Biochemist: The target is a glutaredoxin domain-containing protein from Planctomycetota, possibly just one domain of it: MNPTGELLVFTQETCPKCDEAKKKLKAAGMEYKEIRVDTIEGRAEFALHISSINTTPAFYYNGAEYRKVEDVLKQRGK

The starting antibody Fv, numbered sequentially along each chain, is: VH: QVQLVQSGAEVKKPGSSVKVSCKASGGIRRLLAVSWVRQAPGQGLEWMGGIYLINGKTNYAQKFQGRVTITADESSAYMELSSLRSEDTAVYYCATEDYDYNDPAFAYWGQGTLVTVSS VL: DIQMTQSPSTLSASVGDRVTITCRASQNFGNSFAWYQQKPGKAPNLLIYKASNLATGVPSRFSGSGSGTEFTLTISSLQPDDLATYYCQQGLFIPTFGQGTKVEVK

Computed backbone of the complex, before any changes:
Amino acid sequence: MNPTGELLVFTQETCPKCDEAKKKLKAAGMEYKEIRVDTIEGRAEFALHISSINTTPAFYYNGAEYRKVEDVLKQRGK
Amino acid sequence: QVQLVQSGAEVKKPGSSVKVSCKASGGIRRLLAVSWVRQAPGQGLEWMGGIYLINGKTNYAQKFQGRVTITADESSAYMELSSLRSEDTAVYYCATEDYDYNDPAFAYWGQGTLVTVSS
Amino acid sequence: DIQMTQSPSTLSASVGDRVTITCRASQNFGNSFAWYQQKPGKAPNLLIYKASNLATGVPSRFSGSGSGTEFTLTISSLQPDDLATYYCQQGLFIPTFGQGTKVEVK
């Protein structure tokens, strides 16, 4: 079952964990919008969606924030 | 093209609190965020915390967590530091980024507010 | 937290000298990295953003380079007006400054 919301993936330049997370999402066939927090627009969008995480990668999916890509993948099909 | 103007110097006793204001030309709400940075005499720069103006989300340096409160209204951002000690004597700056640089670097700084903590 | 270490702490050089200041980070941050100049009694002034981009109005004798954990600020030909303390800074979420490098002109 396809997810009903847009997955936002917050990343920054030179972020091996971000690259790894994106690779896992692509391998799982999960579409996402990448948002670069090292831009003003990306930081604004980060502040709108993320309340307790101060690291990258960070994920926003179906109204919730996540630290780990694996936890996002558990939400797939719900 | 952002001018940040801060409130004037203050002299405080140990144990009291201080609240410094920072007013932006064109209104504080035009800014993405305002940060507060202090500098003790002869010392380096130390980030204390910041506030995102779109939703009031704050982030504080661990050293100041529990003693600093950063707020904003339509015209100004504020930094309040409680339980003052002599070590808190410093110049306090507000600072913000430039949208055209598209980077978190602090392109605009207030003039600084000297806070002196002495008995 | 991220640690930023500048070297040297103080340097003295003659007008016309090439001056290099190094900043080392405890972790890799990418290139969201800045340099500031602070003259006595004044607020800091942004020189370099994104590791190598010159801020508006900054003289071309200033340049920045580096990536990963090591960054440099270079003044190609020191001028008397460059008497100042220089700070590096990194951090998207929790800004961290280096301890400063005081530049004295002989």

Structural biologist: Every structure and binding outcome here is a prediction, with nothing measured.

Biochemist: What happens with VH Tyr99→Pro/Asp103→Ser and VL Ser32→Ala?

Structural biologist: In CDR-H3, Tyr99 rests on target Ile40, and Asp103 grazes target Asp38, Ile40 and Arg43. VL Ser32 also brushes that Asp38. The modelled interface improves greatly, making this the current lead. VH Pro99 keeps the Ile40 contact and the pose shifts, bringing VH Tyr52 and Ile54 onto that residue too. Proline may stiffen the loop, and serine may relieve repulsion from target Asp38, but their effects are not separated.

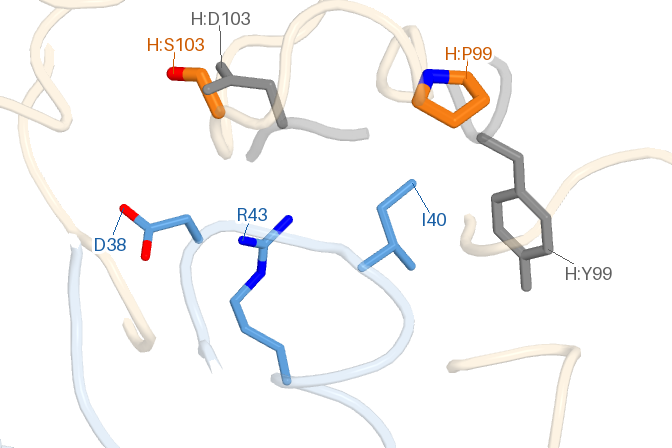
VH Tyr99→Pro/Asp103→Ser near target Asp38, Ile40 and Arg43, with old side chains gray, new ones orange and target residues blue. In every panel, a dashed line is a polar contact in that particular model; the text follows the consensus of the predictions, so the two can differ.

Biochemist: From there, what about VH Tyr52→Val/Glu97→Arg/Pro104→Glu?

Structural biologist: Tyr52, in CDR-H2, covers target Ile40, Arg43, Ala44 and Ala47 along a helix. VH Glu97 forms a salt bridge with that arginine, and VH Pro104 leans against it. The variant ranks far lower, with no reliable docking. Plausibly, valine covers too little helix and the charge reversal turns attraction into repulsion.

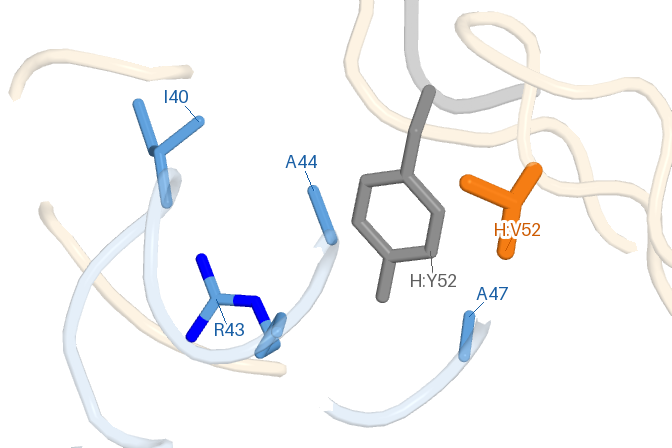
VH Tyr52→Val beside target Ile40, Arg43, Ala44 and Ala47.

Biochemist: And VL Leu92→Phe/Phe93→Trp/Ile94→Gln, in CDR-L3?

Structural biologist: Leu92 touches target Gln12 and Val37, Phe93 nestles among target Val37, Arg43, Phe46 and Asn54 through Thr56, and Ile94 skims target Asn54. This is expected to be a much weaker binder. VL Phe92 takes over the old Phe93 site, while VL Trp93 moves to target Phe46, Ala47 and Asn54. The added bulk may force an unfavorable rearrangement.

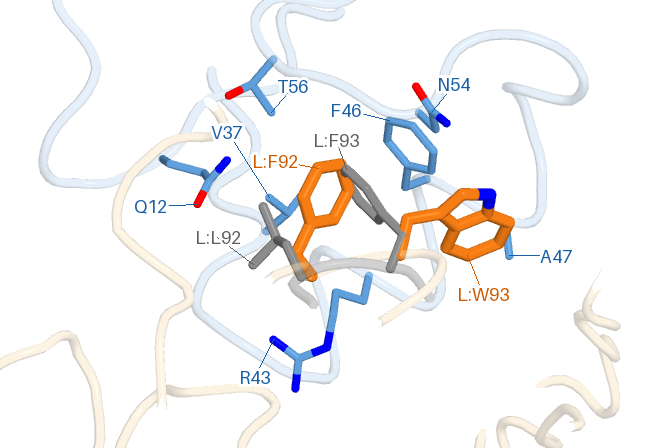
VL Leu92→Phe/Phe93→Trp among target Gln12, Val37, Arg43, Phe46 and Asn54.

Biochemist: How does VH Ile54→Gln fare with VL Phe29→Pro/Gly30→Arg?

Structural biologist: VH Ile54 lies against target Ile40, Glu41 and Ala44. In CDR-L1, Phe29 lightly touches target Gln12 and Asn54, and Gly30 target Gln12 and Thr14. The design ranks far lower and cannot be placed with confidence. Losing a hydrophobic contact or distorting CDR-L1 could be responsible.

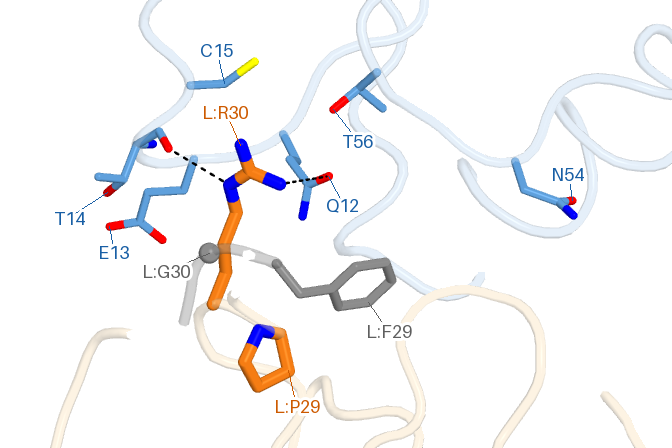
VL Phe29→Pro/Gly30→Arg near target Gln12, Thr14 and Asn54.

Biochemist: Suppose we take VL Phe29→Leu/Phe93→Tyr?

Structural biologist: Phe29 makes only those glancing contacts, whereas Phe93 fills the site by target Val37 and Phe46. A much weaker binder is expected, and no dependable complex emerges. The site may lack room for a hydroxyl at the ring's tip, though the leucine could also matter.

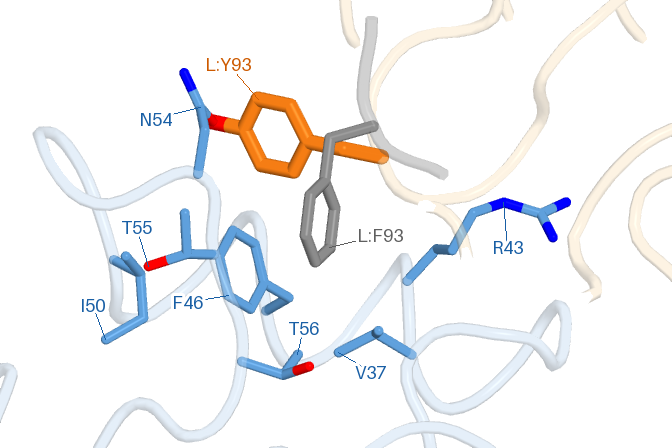
VL Phe93→Tyr among target Val37, Arg43, Phe46 and Asn54 through Thr56.

Biochemist: What comes of VH Asn55→Trp/Ser103→Asp?

Structural biologist: Asn55 hydrogen-bonds to the backbone of target Ala44 and touches target Leu48. VH Ser103 grazes target Asp38 and Arg43. The modelled interface deteriorates sharply. VH Trp55 touches Ala44 and Leu48 without the hydrogen bond, and VH Tyr52 and Ile54 slip off target Ile40. New backbone bonds elsewhere apparently fail to compensate, and the restored negative charge may hurt too.

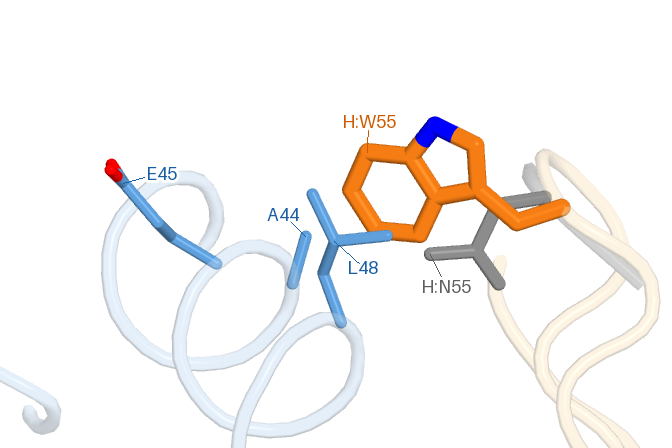
VH Asn55→Trp by target Ala44, Glu45 and Leu48, with the old binder laid onto the new pose.

Biochemist: How about VH Lys57→Gln with VL Gly30→Lys?

Structural biologist: VH Lys57 rests on target Ala47, and VL Gly30 skims target Gln12 and Thr14. This one ranks lower. VH Gln57 keeps Ala47 and reaches target Leu48, which VH Asn55 gives up, while VL Lys30 finds no lasting partner. These small exchanges don't clearly explain the decline.

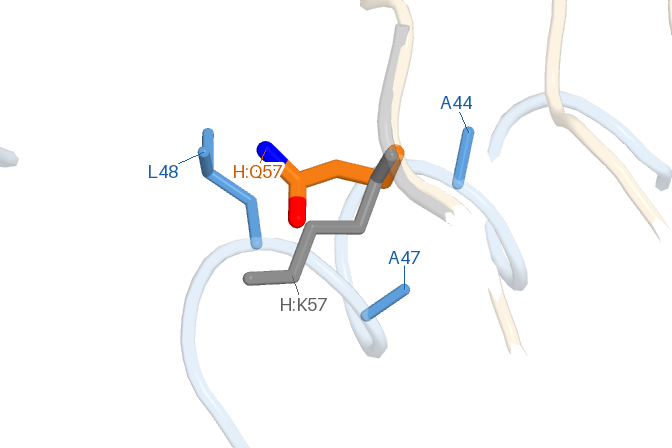
VH Lys57→Gln near target Ala44, Ala47 and Leu48.

Biochemist: And VH Tyr52→Asp/Ser103→Leu?

Structural biologist: Tyr52 spans the target helix from Ile40 to Ala47, while VH Ser103 sits at the edge of target Asp38 and Arg43. The pair ranks far lower, leaving the binding mode uncertain. A carboxylate probably suits that largely nonpolar patch poorly, and leucine may crowd its neighbors.

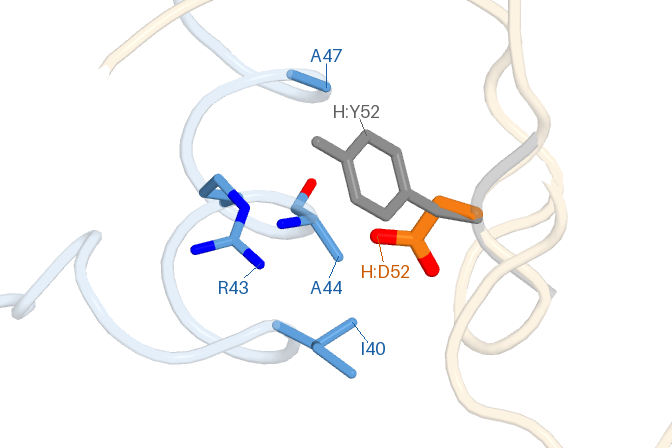
VH Tyr52→Asp by target Ile40, Arg43, Ala44 and Ala47, with the variant laid onto the earlier pose.

Biochemist: Where does VH Tyr52→His/Ser103→Trp with VL Phe93→Ala land?

Structural biologist: The two aromatics make broad contacts, VH Tyr52 along the helix and VL Phe93 around target Phe46; the serine's are faint. The variant is expected to be a far weaker binder and settles into no trustworthy pose. Histidine and alanine may leave gaps, while tryptophan may not fit.

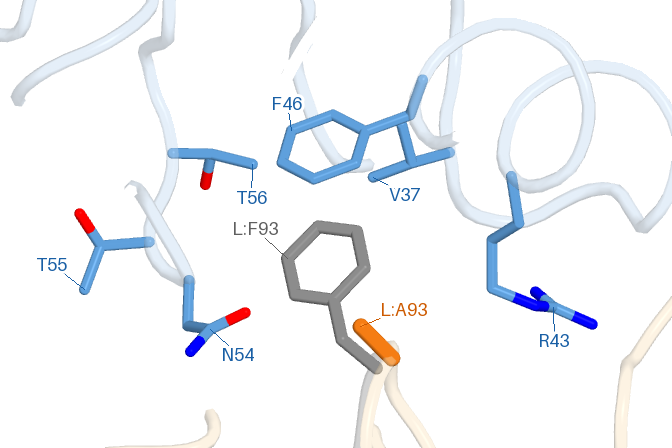
VL Phe93→Ala near target Val37, Arg43 and Phe46, with the variant laid onto the earlier pose.

Biochemist: What about VH Tyr52→Phe/Asp100→Glu and VL Asn31→Ser?

Structural biologist: Beside Tyr52's helix contacts, VH Asp100 has no steady partner, and VL Asn31 brushes target Glu13 and Thr14. The modelled interface deteriorates greatly. VH Phe52 retains target Arg43, Ala44 and Ala47 but loses Ile40. VH Ile54 loses target Ile40 and Glu41, and VH Asn55 its backbone bond. Perhaps the tyrosine hydroxyl helps seat the whole loop.

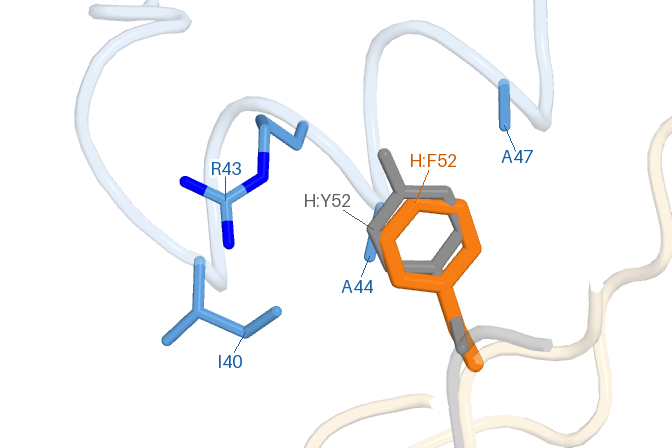
VH Tyr52→Phe beside target Ile40, Arg43, Ala44 and Ala47.

Biochemist: What does VH Tyr52→Gln/Asn55→Asp do?

Structural biologist: Both residues meet target Ala44, Tyr52 with its bulk and Asn55 through a hydrogen bond to the backbone. The result ranks far lower, without a credible docked structure. Glutamine lacks the broad ring, and aspartate cannot donate a side-chain hydrogen bond, so both contacts probably suffer.

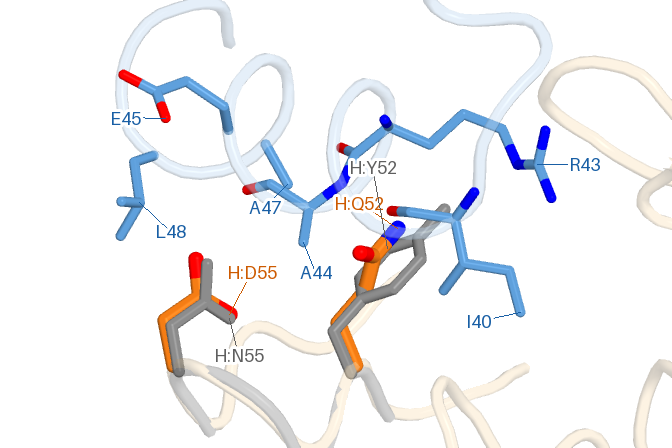
VH Tyr52→Gln/Asn55→Asp near target Ile40, Ala44 and Leu48, with the variant laid onto the earlier pose.

Biochemist: And VH Asn55→Tyr with VL Leu92→Asp/Ile94→Thr?

Structural biologist: VH Asn55 contacts target Ala44 and Leu48, VL Leu92 target Gln12 and Val37, and VL Ile94 just reaches target Asn54. We expect a weaker binder. VL Asp92 and Asn31 gain hydrogen bonds to target Gln12, but position 92 loses target Val37, VH Tyr55 lacks the backbone bond, and VH Tyr52 leaves target Ile40. The losses seem to outweigh the polar gains.

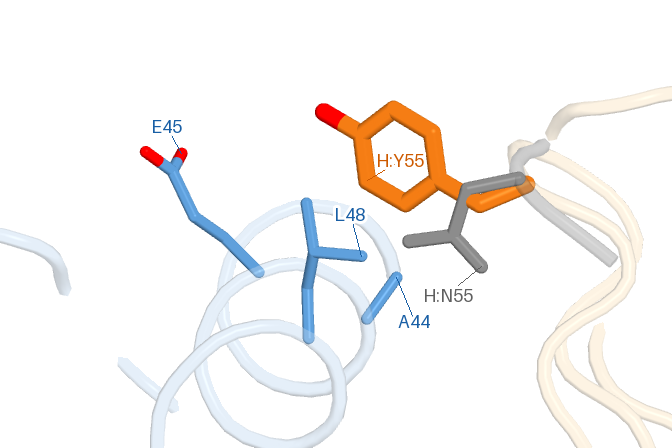
VH Asn55→Tyr by target Ala44, Glu45 and Leu48.

Biochemist: What if VH Tyr52→Phe and VL Asn31→Ser come without the mutation at VH Asp100?

Structural biologist: The tyrosine covers the helix, and the asparagine grazes target Glu13 and Thr14. This trial ranks far below the current lead, so the earlier drop did not require VH Glu100. VH Phe52 holds only target Arg43 and Ala47, and VL Lys50 loses a salt bridge to target Glu13. Either mutation could be to blame.

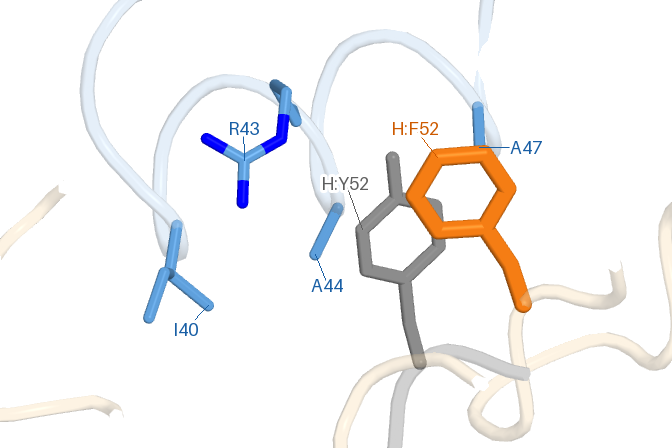
VH Tyr52→Phe with target Ile40, Arg43, Ala44 and Ala47.

Biochemist: How do VH Tyr101→Leu and VL Gly30→Asn fare?

Structural biologist: VH Tyr101 makes no consistent target contact, and VL Gly30 only skims target Gln12 and Thr14. The modelled interface improves, and this becomes the current lead. VL Asn30 hydrogen-bonds to target Gln12 and the Thr14 backbone and touches target Cys15, while VL Phe29 gains target Thr55. A short amide seems to suit this polar loop better than the long arginine or lysine. VH Leu101 still has no partner, though it could contribute indirectly.

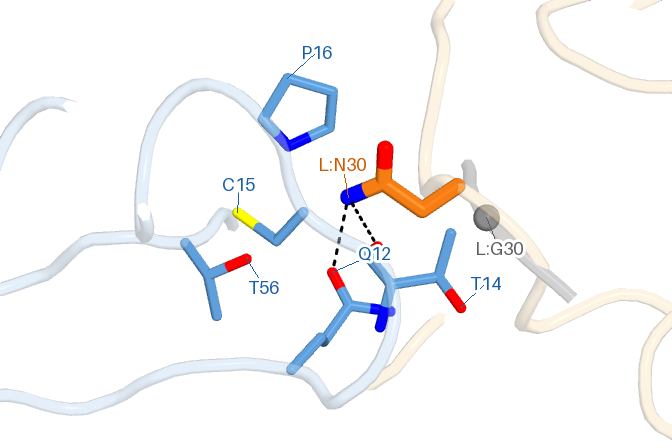
VL Gly30→Asn beside target Gln12, Thr14 and Cys15.

Biochemist: On that background, what about VH Tyr52→Phe with VL Phe29→Pro?

Structural biologist: VH Tyr52 still spans the helix. VL Phe29 now bonds to target Gln12 through its backbone and lies against target Asn54 and Thr55. A far weaker binder is expected. VH Phe52 keeps only target Ala47, its loop neighbors lose contacts, and VL Pro29 merely brushes target Gln12. Proline has no backbone NH to donate, which may compound the missing hydroxyl.

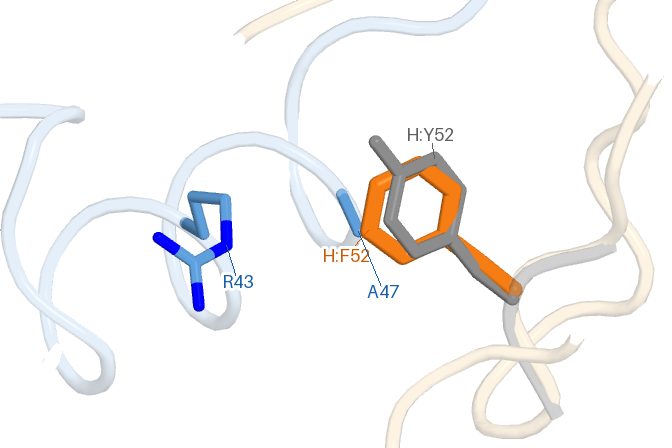
VH Tyr52→Phe near target Arg43 and Ala47, with the old binder laid onto the new pose.

Biochemist: And VH Asn55→Asp/Pro99→Ser?

Structural biologist: Asn55 bonds to the backbone of target Ala44, and VH Pro99 sits against target Ile40. The design ranks far lower, with its placement unresolved. Aspartate would put a negative charge near target Glu45 and remove a donor, while serine may loosen CDR-H3.

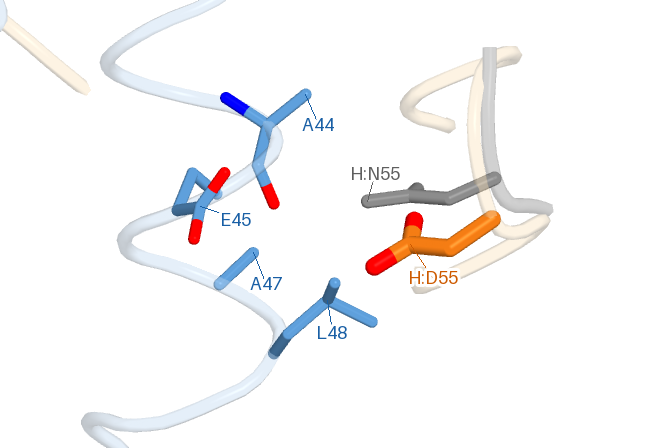
VH Asn55→Asp near target Ala44, Glu45 and Leu48, with the variant laid onto the earlier pose.

Biochemist: What happens with VH Ser103→Ala and VL Phe93→Gln?

Structural biologist: VH Ser103 now makes a backbone-to-backbone hydrogen bond with target Asp38, and VL Phe93 contacts target Val37, Arg43, Phe46 and Asn54. The variant ranks higher and becomes the current lead. VH Ala103 preserves the bond, which needs no hydroxyl. VL Gln93 keeps target Phe46 and hydrogen-bonds to the target Arg43 backbone. Glutamine may combine reach with a well-placed polar group, unlike tryptophan, tyrosine or alanine, but its effect is not isolated.

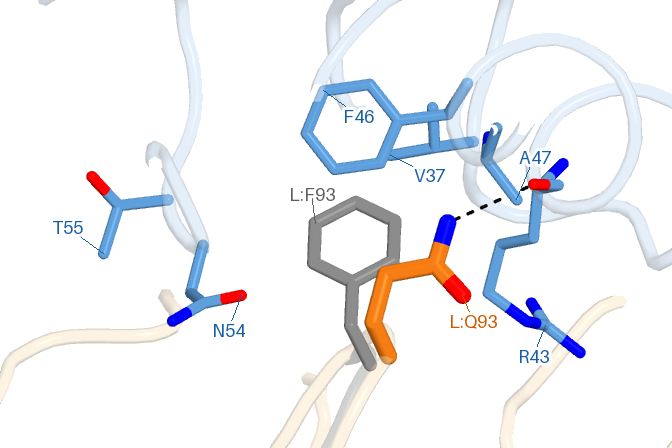
VL Phe93→Gln among target Val37, Arg43, Phe46 and Asn54.

Biochemist: Which design is best overall?

Structural biologist: That one, carrying VH Tyr99→Pro/Tyr101→Leu/Asp103→Ala and VL Gly30→Asn/Ser32→Ala/Phe93→Gln. It ranks far higher than the start and has a confidently predicted interface: VH: QVQLVQSGAEVKKPGSSVKVSCKASGGIRRLLAVSWVRQAPGQGLEWMGGIYLINGKTNYAQKFQGRVTITADESSAYMELSSLRSEDTAVYYCATEDPDLNAPAFAYWGQGTLVTVSS VL: DIQMTQSPSTLSASVGDRVTITCRASQNFNNAFAWYQQKPGKAPNLLIYKASNLATGVPSRFSGSGSGTEFTLTISSLQPDDLATYYCQQGLQIPTFGQGTKVEVK

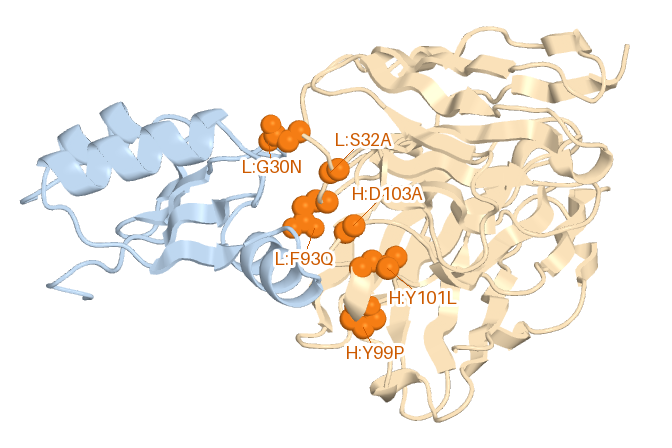
The final complex, with the target pale blue, the binder pale orange and side chains that differ from the start as orange spheres.

Biochemist: So what does this target want from a binder?

Structural biologist: Along the target helix from Ile40 to Leu48, the predictions favor tyrosine at VH 52, nonpolar contacts from VH Leu32, Ile54, Pro99 and Pro104, and VH Glu97 paired with target Arg43. They favor amides that reach the target backbone at VH 55, VL 30 and VL 93, a small uncharged residue at VH 103, and hydrophobic VL Phe29 and Leu92 against the target's loops.

They disfavor replacing VH Tyr52 or Asn55, bulk or negative charge at VH 103, long basic residues at VL 30, proline at VL 29 and larger rings at VL 93. Because the mutations always come in groups, each single-position preference remains an inference.